# Edits to an antibody Fv against a Trichoderma ABM domain-containing protein

Target, an ABM domain-containing protein from Trichoderma: MSTSEAIHQCVFIYPKPDKLDQVRQIFKQLADAAQADEPGSLVWAVHERDISAGEPMIVVWEIYENAAARLAHRQNPVHVKLVRVLTEDGLFARPVEIMPLNHLAGSLGPGLKKV

Starting Fv, numbered sequentially along each chain: VH: EVQLQESGPSLVKPSQTLSLTCSVTGDSVTSNAWSWIRKFPGNKLEYMGYIAKDGSAYYHPSLKSRISITRDTSKNQYYLQLNSVTTEDTATYYCARYLGDYWGQGTSVTVSS VL: DIVLTQSPATLSVTPGDSVSLSCRASQSVDSFLHWYQQKSHESPRLLIKYATQLASGIPSRFSGSGSGTDFTLSINSVETEDFGMYFCQQSLFIRSTFGGGTKLEIK

Computed backbone of the complex, before any changes:
Amino acid sequence: MSTSEAIHQCVFIYPKPDKLDQVRQIFKQLADAAQADEPGSLVWAVHERDISAGEPMIVVWEIYENAAARLAHRQNPVHVKLVRVLTEDGLFARPVEIMPLNHLAGSLGPGLKKV
Amino acid sequence: EVQLQESGPSLVKPSQTLSLTCSVTGDSVTSNAWSWIRKFPGNKLEYMGYIAKDGSAYYHPSLKSRISITRDTSKNQYYLQLNSVTTEDTATYYCARYLGDYWGQGTSVTVSS
Amino acid sequence: DIVLTQSPATLSVTPGDSVSLSCRASQSVDSFLHWYQQKSHESPRLLIKYATQLASGIPSRFSGSGSGTDFTLSINSVETEDFGMYFCQQSLFIRSTFGGGTKLEIK
Repeated sequence: MSTSEAIHQCVFIYPKPDKLDQVRQIFKQLADAAQADEPGSLVWAVHERDISAGEPMIVVWEIYENAAARLAHRQNPVHVKLVRVLTEDGLFARPVEIMPLNHLAGSLGPGLKKV
Repeated sequence: EVQLQESGPSLVKPSQTLSLTCSVTGDSVTSNAWSWIRKFPGNKLEYMGYIAKDGSAYYHPSLKSRISITRDTSKNQYYLQLNSVTTEDTATYYCARYLGDYWGQGTSVTVSS
Repeated sequence: DIVLTQSPATLSVTPGDSVSLSCRASQSVDSFLHWYQQKSHESPRLLIKYATQLASGIPSRFSGSGSGTDFTLSINSVETEDFGMYFCQQSLFIRSTFGGGTKLEIK
């Protein structure tokens, strides 16, 4: 259950099709760093669009316990380095979209926590 | 030591294409991303775009219909092409490494009849 | 696009004063905010990268702070060679932008 201080957002990434495997590896590293270094990153979950004919898309579902936790994520050296690689290596097909969200309702089920 | 140098015309007529070259020494144009930036009269900087390590380019949205950034890896150069210029394109043009740690000296371009 | 608003537009100081220059982003740029100095007839010079990291060869009297939307460049004990223009730049992803600049001038 998120608190009233919790910050919710989704980030949408559009990898070039021929760079998709490299982008997957980068986002796995980002998720590992969040888990290892960022106790206040309550949810940092990477999903891919299940596409049969559509544009590749990665979605990161992010919940931070408060503003300080999101700041810690933004300042993680691994985050900074890998975002730089994503940009300088030309891995995006189009601009990243950051969608701020407000918690409306719901909770995580007890079995979902296992990662 | 990384060095960048801009070259190209200092005067271009309206409706023509502005073409500039950045010559890079001390680094490879394929080992980093490289930017074009311009400074207008009045000390305003505009980030025009960059060419990424893979050779694809990304542009400021307001310029997207008339800008092209390309490179020639054998000459270790990258290029700016700006089509259909107007007097509002009068500026000092800089090439720079993407990180912003190395810049060319800048080249002044005037668009005038 | 992400708009960077720098304030003040002009800052008049005496050498030896300590100053702070502000850059505010219209939306979060995380830590992807950089500071440049540009003196008359020179190219921009990188001072601070990624909000807080001092660039190579830059004196320690320069420092940067902030994250997200509010960023500050601080100059401890301004020296005569510090007068000139200061720009912030955000580089979050592919649509980089510059702020409008702050002129640091002698009082």

Every structure and binding outcome here comes from prediction, not measurement.

(1) Heavy-chain Y98S + light-chain D30A sends computed binding sharply down. In the parent, heavy-chain Y98 rests against target E88, and light-chain D30 forms a salt bridge with target R74. The variant gives up both the ring and the charge, but it cannot be placed reliably on the target, and the two losses cannot be separated.

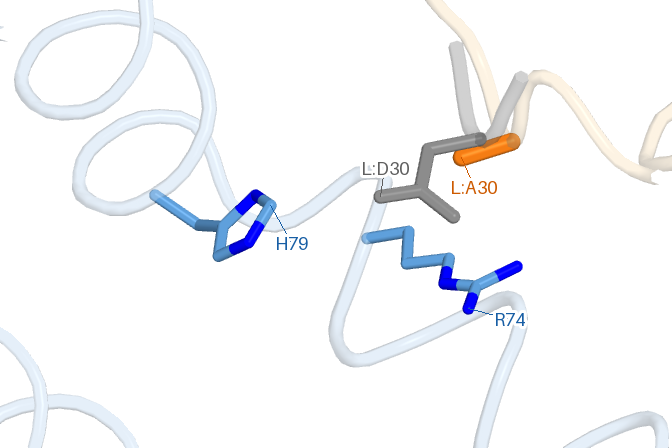
Light-chain D30A near target R74 and H79, with the old side chain gray, the new one orange and target residues blue. Throughout, dashed lines are the polar contacts of just the one model drawn; a bond that most other predictions lack is treated as absent in the text.

(2) With heavy-chain Y58F, the modelled interface deteriorates. This CDR-H2 tyrosine hydrogen-bonds to target K16 and the backbone of G90 and F92. Phenylalanine still lies against G90 but makes none of those bonds, and light-chain I94 also loses its packing against target F92. The hydroxyl, the only group removed, probably anchors this loop.

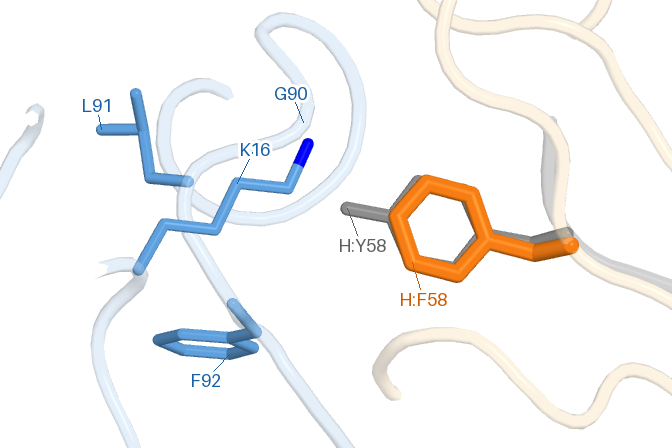
Heavy-chain Y58F near target K16, G90 and F92.

(3) Heavy-chain Y50R + light-chain F93L is far less likely to bind, by the model. In the parent, heavy-chain Y50 hydrogen-bonds to the target T87 backbone, while light-chain F93, in CDR-L3, covers target V83, F92 and V96. Leucine may fill that hydrophobic patch poorly, or arginine may be a poor substitute for tyrosine; no dependable complex emerges to show which.

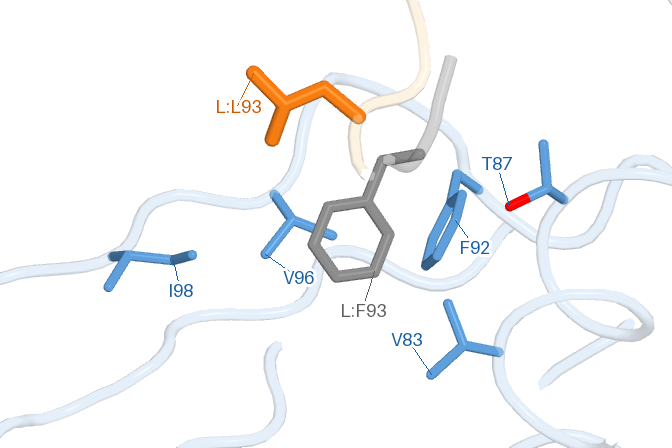
Light-chain F93L, overlaid on the parent's pose, near target V83, F92 and V96.

(4) Computed binding falls steeply with light-chain S31R + F32I. In the parent's CDR-L1, S31 grazes target R74 and Q75, and F32 lies against target helix residues V80 and V83. The variant's placement is uncertain, but a positive charge near R74 and the loss of a broad ring are both plausible costs.

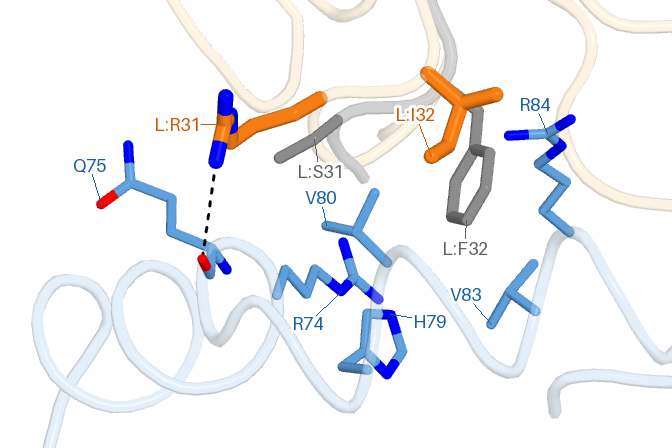
Light-chain S31R + F32I near target R74, Q75, V80 and V83.

(5) Heavy-chain A52N + D54Y + light-chain F93S makes the modelled interface deteriorate greatly. The edits remove the acid that pairs with target K16 and K19, enlarge a side chain skimming target T87 to G90, and replace the ring on the hydrophobic patch with a small polar group. Any of these could explain why no convincing complex is found.

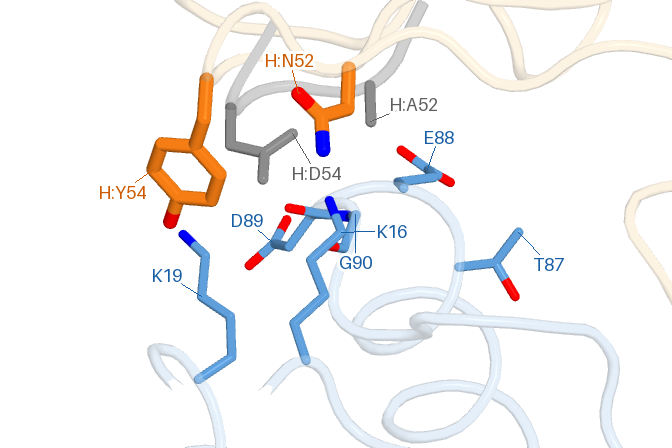
Heavy-chain A52N + D54Y, overlaid on the parent's pose, near target K16, K19 and T87 to G90.

(6) For heavy-chain Y50S + light-chain S28Q + F93E, computed binding drops a long way. The parent residues respectively bond to the target T87 backbone, bond to target R74 and cover the hydrophobic patch. The new contacts are unresolved, but serine is probably too short to reach T87, and glutamate would be costly to bury among nonpolar groups.

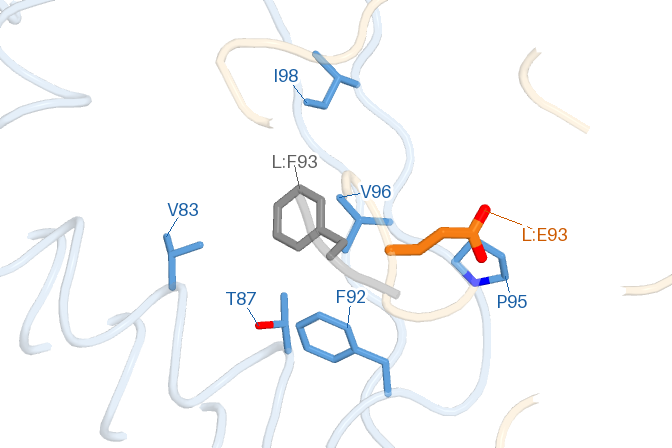
Light-chain F93E near target V83, F92 and V96.

(7) With light-chain S28Q + S31G, computed binding goes up, and this variant becomes the parent. Light-chain Q28 lies along target R74 where serine made a hydrogen bond, while G31 gives up a faint contact with target R74 and Q75. The longer glutamine may suit the arginine, or glycine may relax the loop; the contacts do not decide between them.

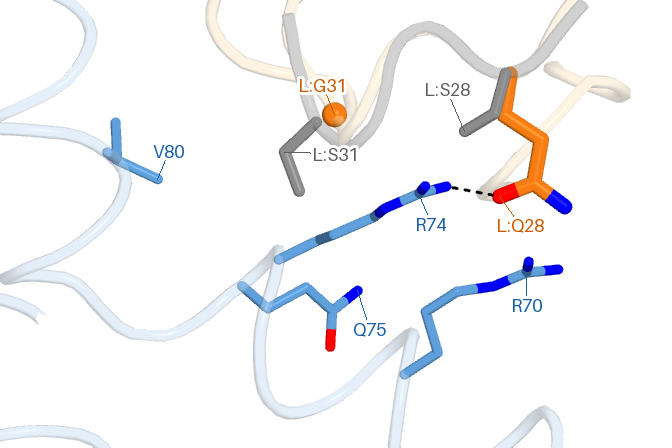
Light-chain S28Q + S31G near target R70, R74 and Q75.

(8) Heavy-chain A33S + Y50M + light-chain F93L is much less likely to bind, by the model. In the parent, heavy-chain A33 touches target E88, and heavy-chain Y50 both rests on target T87 and bonds to its backbone, a bond methionine cannot reproduce. As in variant 3, no reliable complex forms when this tyrosine and light-chain F93 are replaced together.

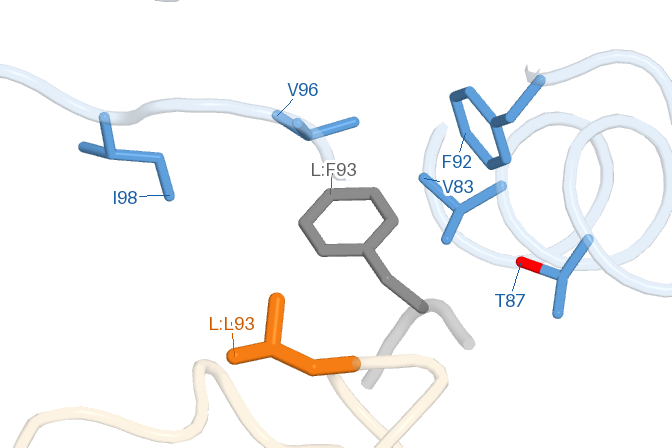
Light-chain F93L, overlaid on the parent's pose, near target V83, F92 and V96.

(9) The modelled interface deteriorates severely with heavy-chain A52K + light-chain Y50F + F93W. Lysine adds bulk where alanine skims target T87 to G90. Light-chain Y50, which sits on target V80, loses the hydroxyl available to bond with target R84, and tryptophan enlarges the ring on the hydrophobic patch. Crowding is plausible, though there is no trustworthy structure to confirm it.

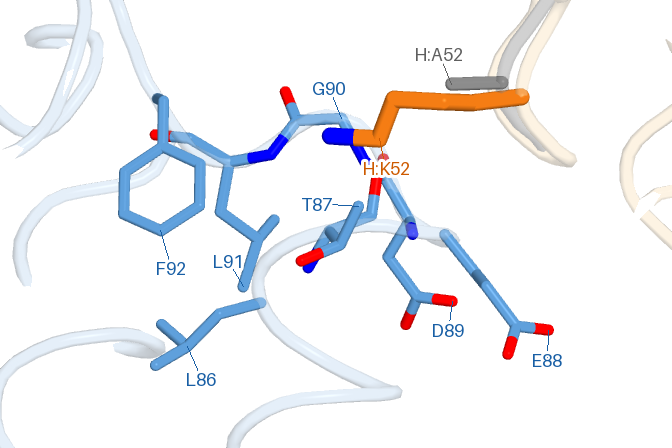
Heavy-chain A52K, overlaid on the parent's pose, near target L86 to F92.

(10) Heavy-chain A52P + Y58Q + light-chain F32Y takes computed binding far down. Heavy-chain P52 meets target G90, but Q58 loses the tyrosine's backbone bonds to target G90 and F92, and heavy-chain D54 loses its salt bridge to target K19. Light-chain Y32 trades packing against target V80 and V83 for hydrogen bonds to R74 and H79. Light-chain D30 and T52 also gain polar contacts, so the heavy-chain losses seem to outweigh the light-chain gains.

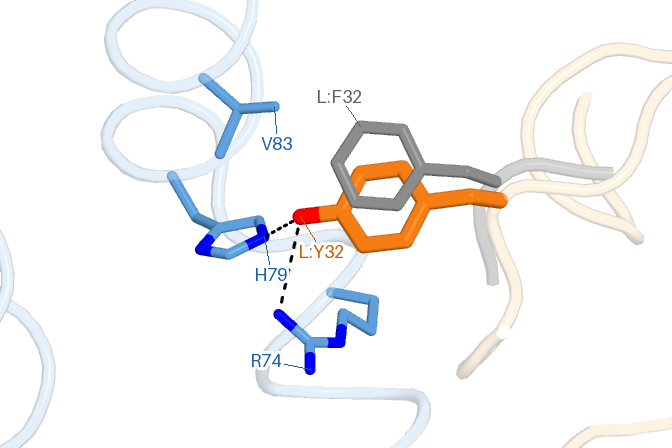
Light-chain F32Y near target R74, H79 and V83, with the parent overlaid on the variant's pose.

(11) Light-chain V29G improves the modelled interface and is carried forward. Valine has no steady target contact, and glycine only brushes target R74. The gains appear nearby: light-chain D30 adds a salt bridge to target R70 and a backbone hydrogen bond with R74, and light-chain F32 reaches target H79. Removing the branched side chain probably lets CDR-L1 settle against the helical surface.

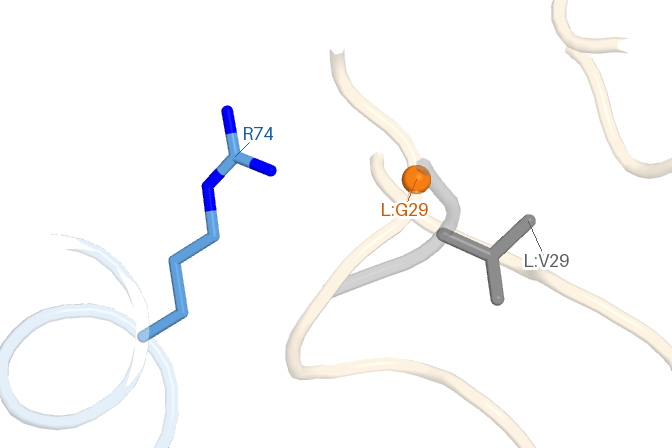
Light-chain V29G near target R74.

(12) Heavy-chain Y50S + A52H + light-chain F93I is far less likely to bind, by the model. The parent's light-chain F93 now spans target V83, T87, F92, V96 and I98, a surface isoleucine may not cover. The heavy-chain edits remove the tyrosine holding target T87 and put a ring in alanine's place. No clear binding arrangement remains, and no single edit can be blamed.

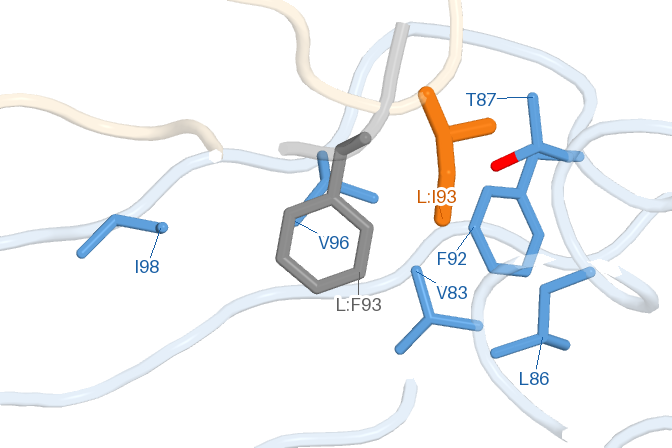
Light-chain F93I near target V83, T87, F92, V96 and I98.

(13) Computed binding rises with heavy-chain N32H + light-chain F32Y + I94T, and all three edits pass to the new parent. Light-chain Y32 keeps the ring's contacts with target R74, H79 and V83, leaves V80 and adds a hydrogen bond to H79. Heavy-chain H32, like asparagine, only grazes target E88, and light-chain T94 touches target F92 and P95 more lightly than isoleucine. New backbone hydrogen bonds join heavy-chain A33 to target E88 and light-chain G29 to target R70. The added bonds may outweigh the lost packing, although no edit is isolated.

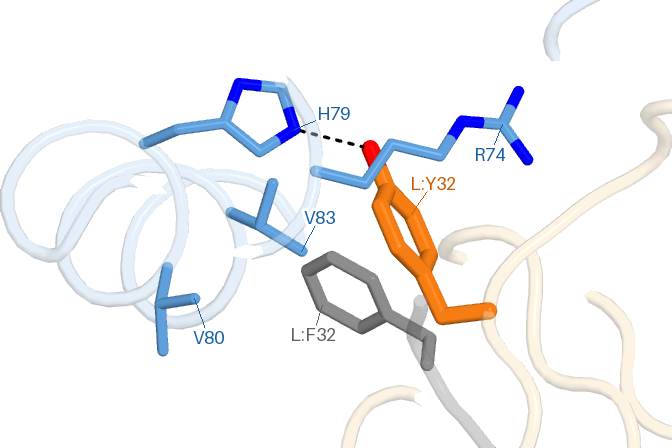
Light-chain F32Y near target R74, H79, V80 and V83.

(14) With light-chain Y32R + T52V, computed binding goes down. Light-chain R32 retains the hydrogen bond to target H79 but no longer packs against that residue, and it brings a positive charge close to target R74. Light-chain V52 loses threonine's hydrogen bond to target Q75. Both the repulsion and the missing bond may contribute.

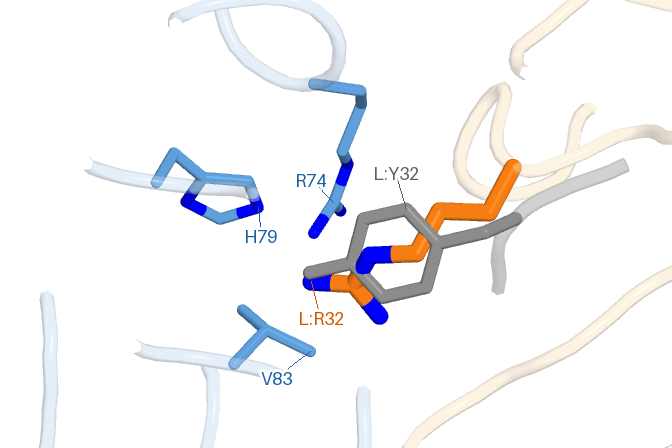
Light-chain Y32R near target R74, H79 and V83.

(15) The modelled interface deteriorates with heavy-chain S56E + light-chain G29N + L92I. Heavy-chain E56 turns a hydrogen bond with target K16 into a salt bridge, but heavy-chain Y58 loses its bond to the target F92 backbone. Light-chain N29 touches target I98 instead of bonding to R70, and light-chain I92 keeps little of leucine's contact with I98. The new charge pair apparently does not repay these losses.

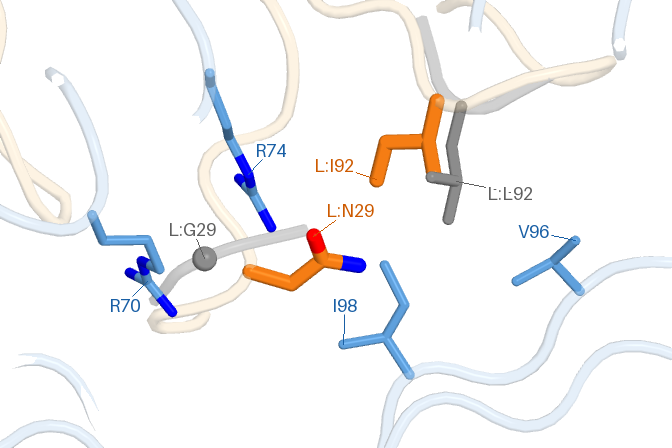
Light-chain G29N + L92I near target R70, R74, V96 and I98.

The best design is variant 13, which carries heavy-chain N32H + light-chain S28Q + V29G + S31G + F32Y + I94T. Its computed binding is far above that of the starting Fv, and its interface is predicted with confidence.

Final Fv: VH: EVQLQESGPSLVKPSQTLSLTCSVTGDSVTSHAWSWIRKFPGNKLEYMGYIAKDGSAYYHPSLKSRISITRDTSKNQYYLQLNSVTTEDTATYYCARYLGDYWGQGTSVTVSS VL: DIVLTQSPATLSVTPGDSVSLSCRASQQGDGYLHWYQQKSHESPRLLIKYATQLASGIPSRFSGSGSGTDFTLSINSVETEDFGMYFCQQSLFTRSTFGGGTKLEIK

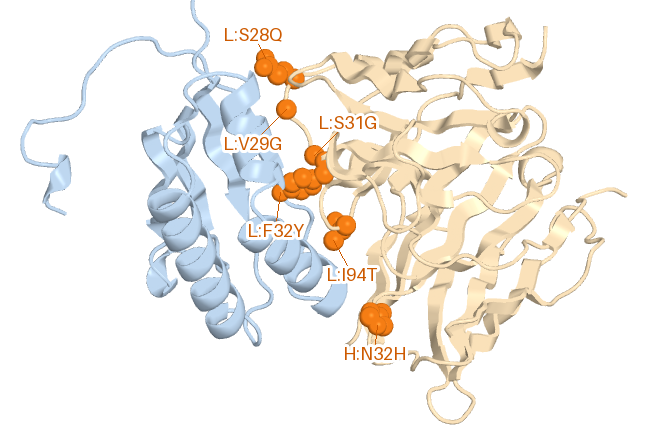
The final complex, with the target pale blue, the binder pale orange and side chains that differ from the start as orange spheres.

On the heavy chain, the predictions favor tyrosines at 50 and 58 that bond to the target backbone at T87, G90 and F92, with the Y58 hydroxyl supported by a single edit. Heavy-chain K53 pairs with target D89, heavy-chain D54 with target K16 and K19, and heavy-chain S56 bonds to K16. Heavy-chain A33 and Y98 rest against target E88.

On the light chain, they favor phenylalanine at 93 against target V83, L86, F92 and V96, and glycine at 29 beside target R70. Tyrosine at 32 and threonine at 52 supply hydrogen bonds to target H79 and Q75, respectively.

The predictions disfavor replacing light-chain F93 or heavy-chain Y50, enlarging heavy-chain A52, and placing arginine near target R74. These cautions are inferences, since each rests on variants with several edits.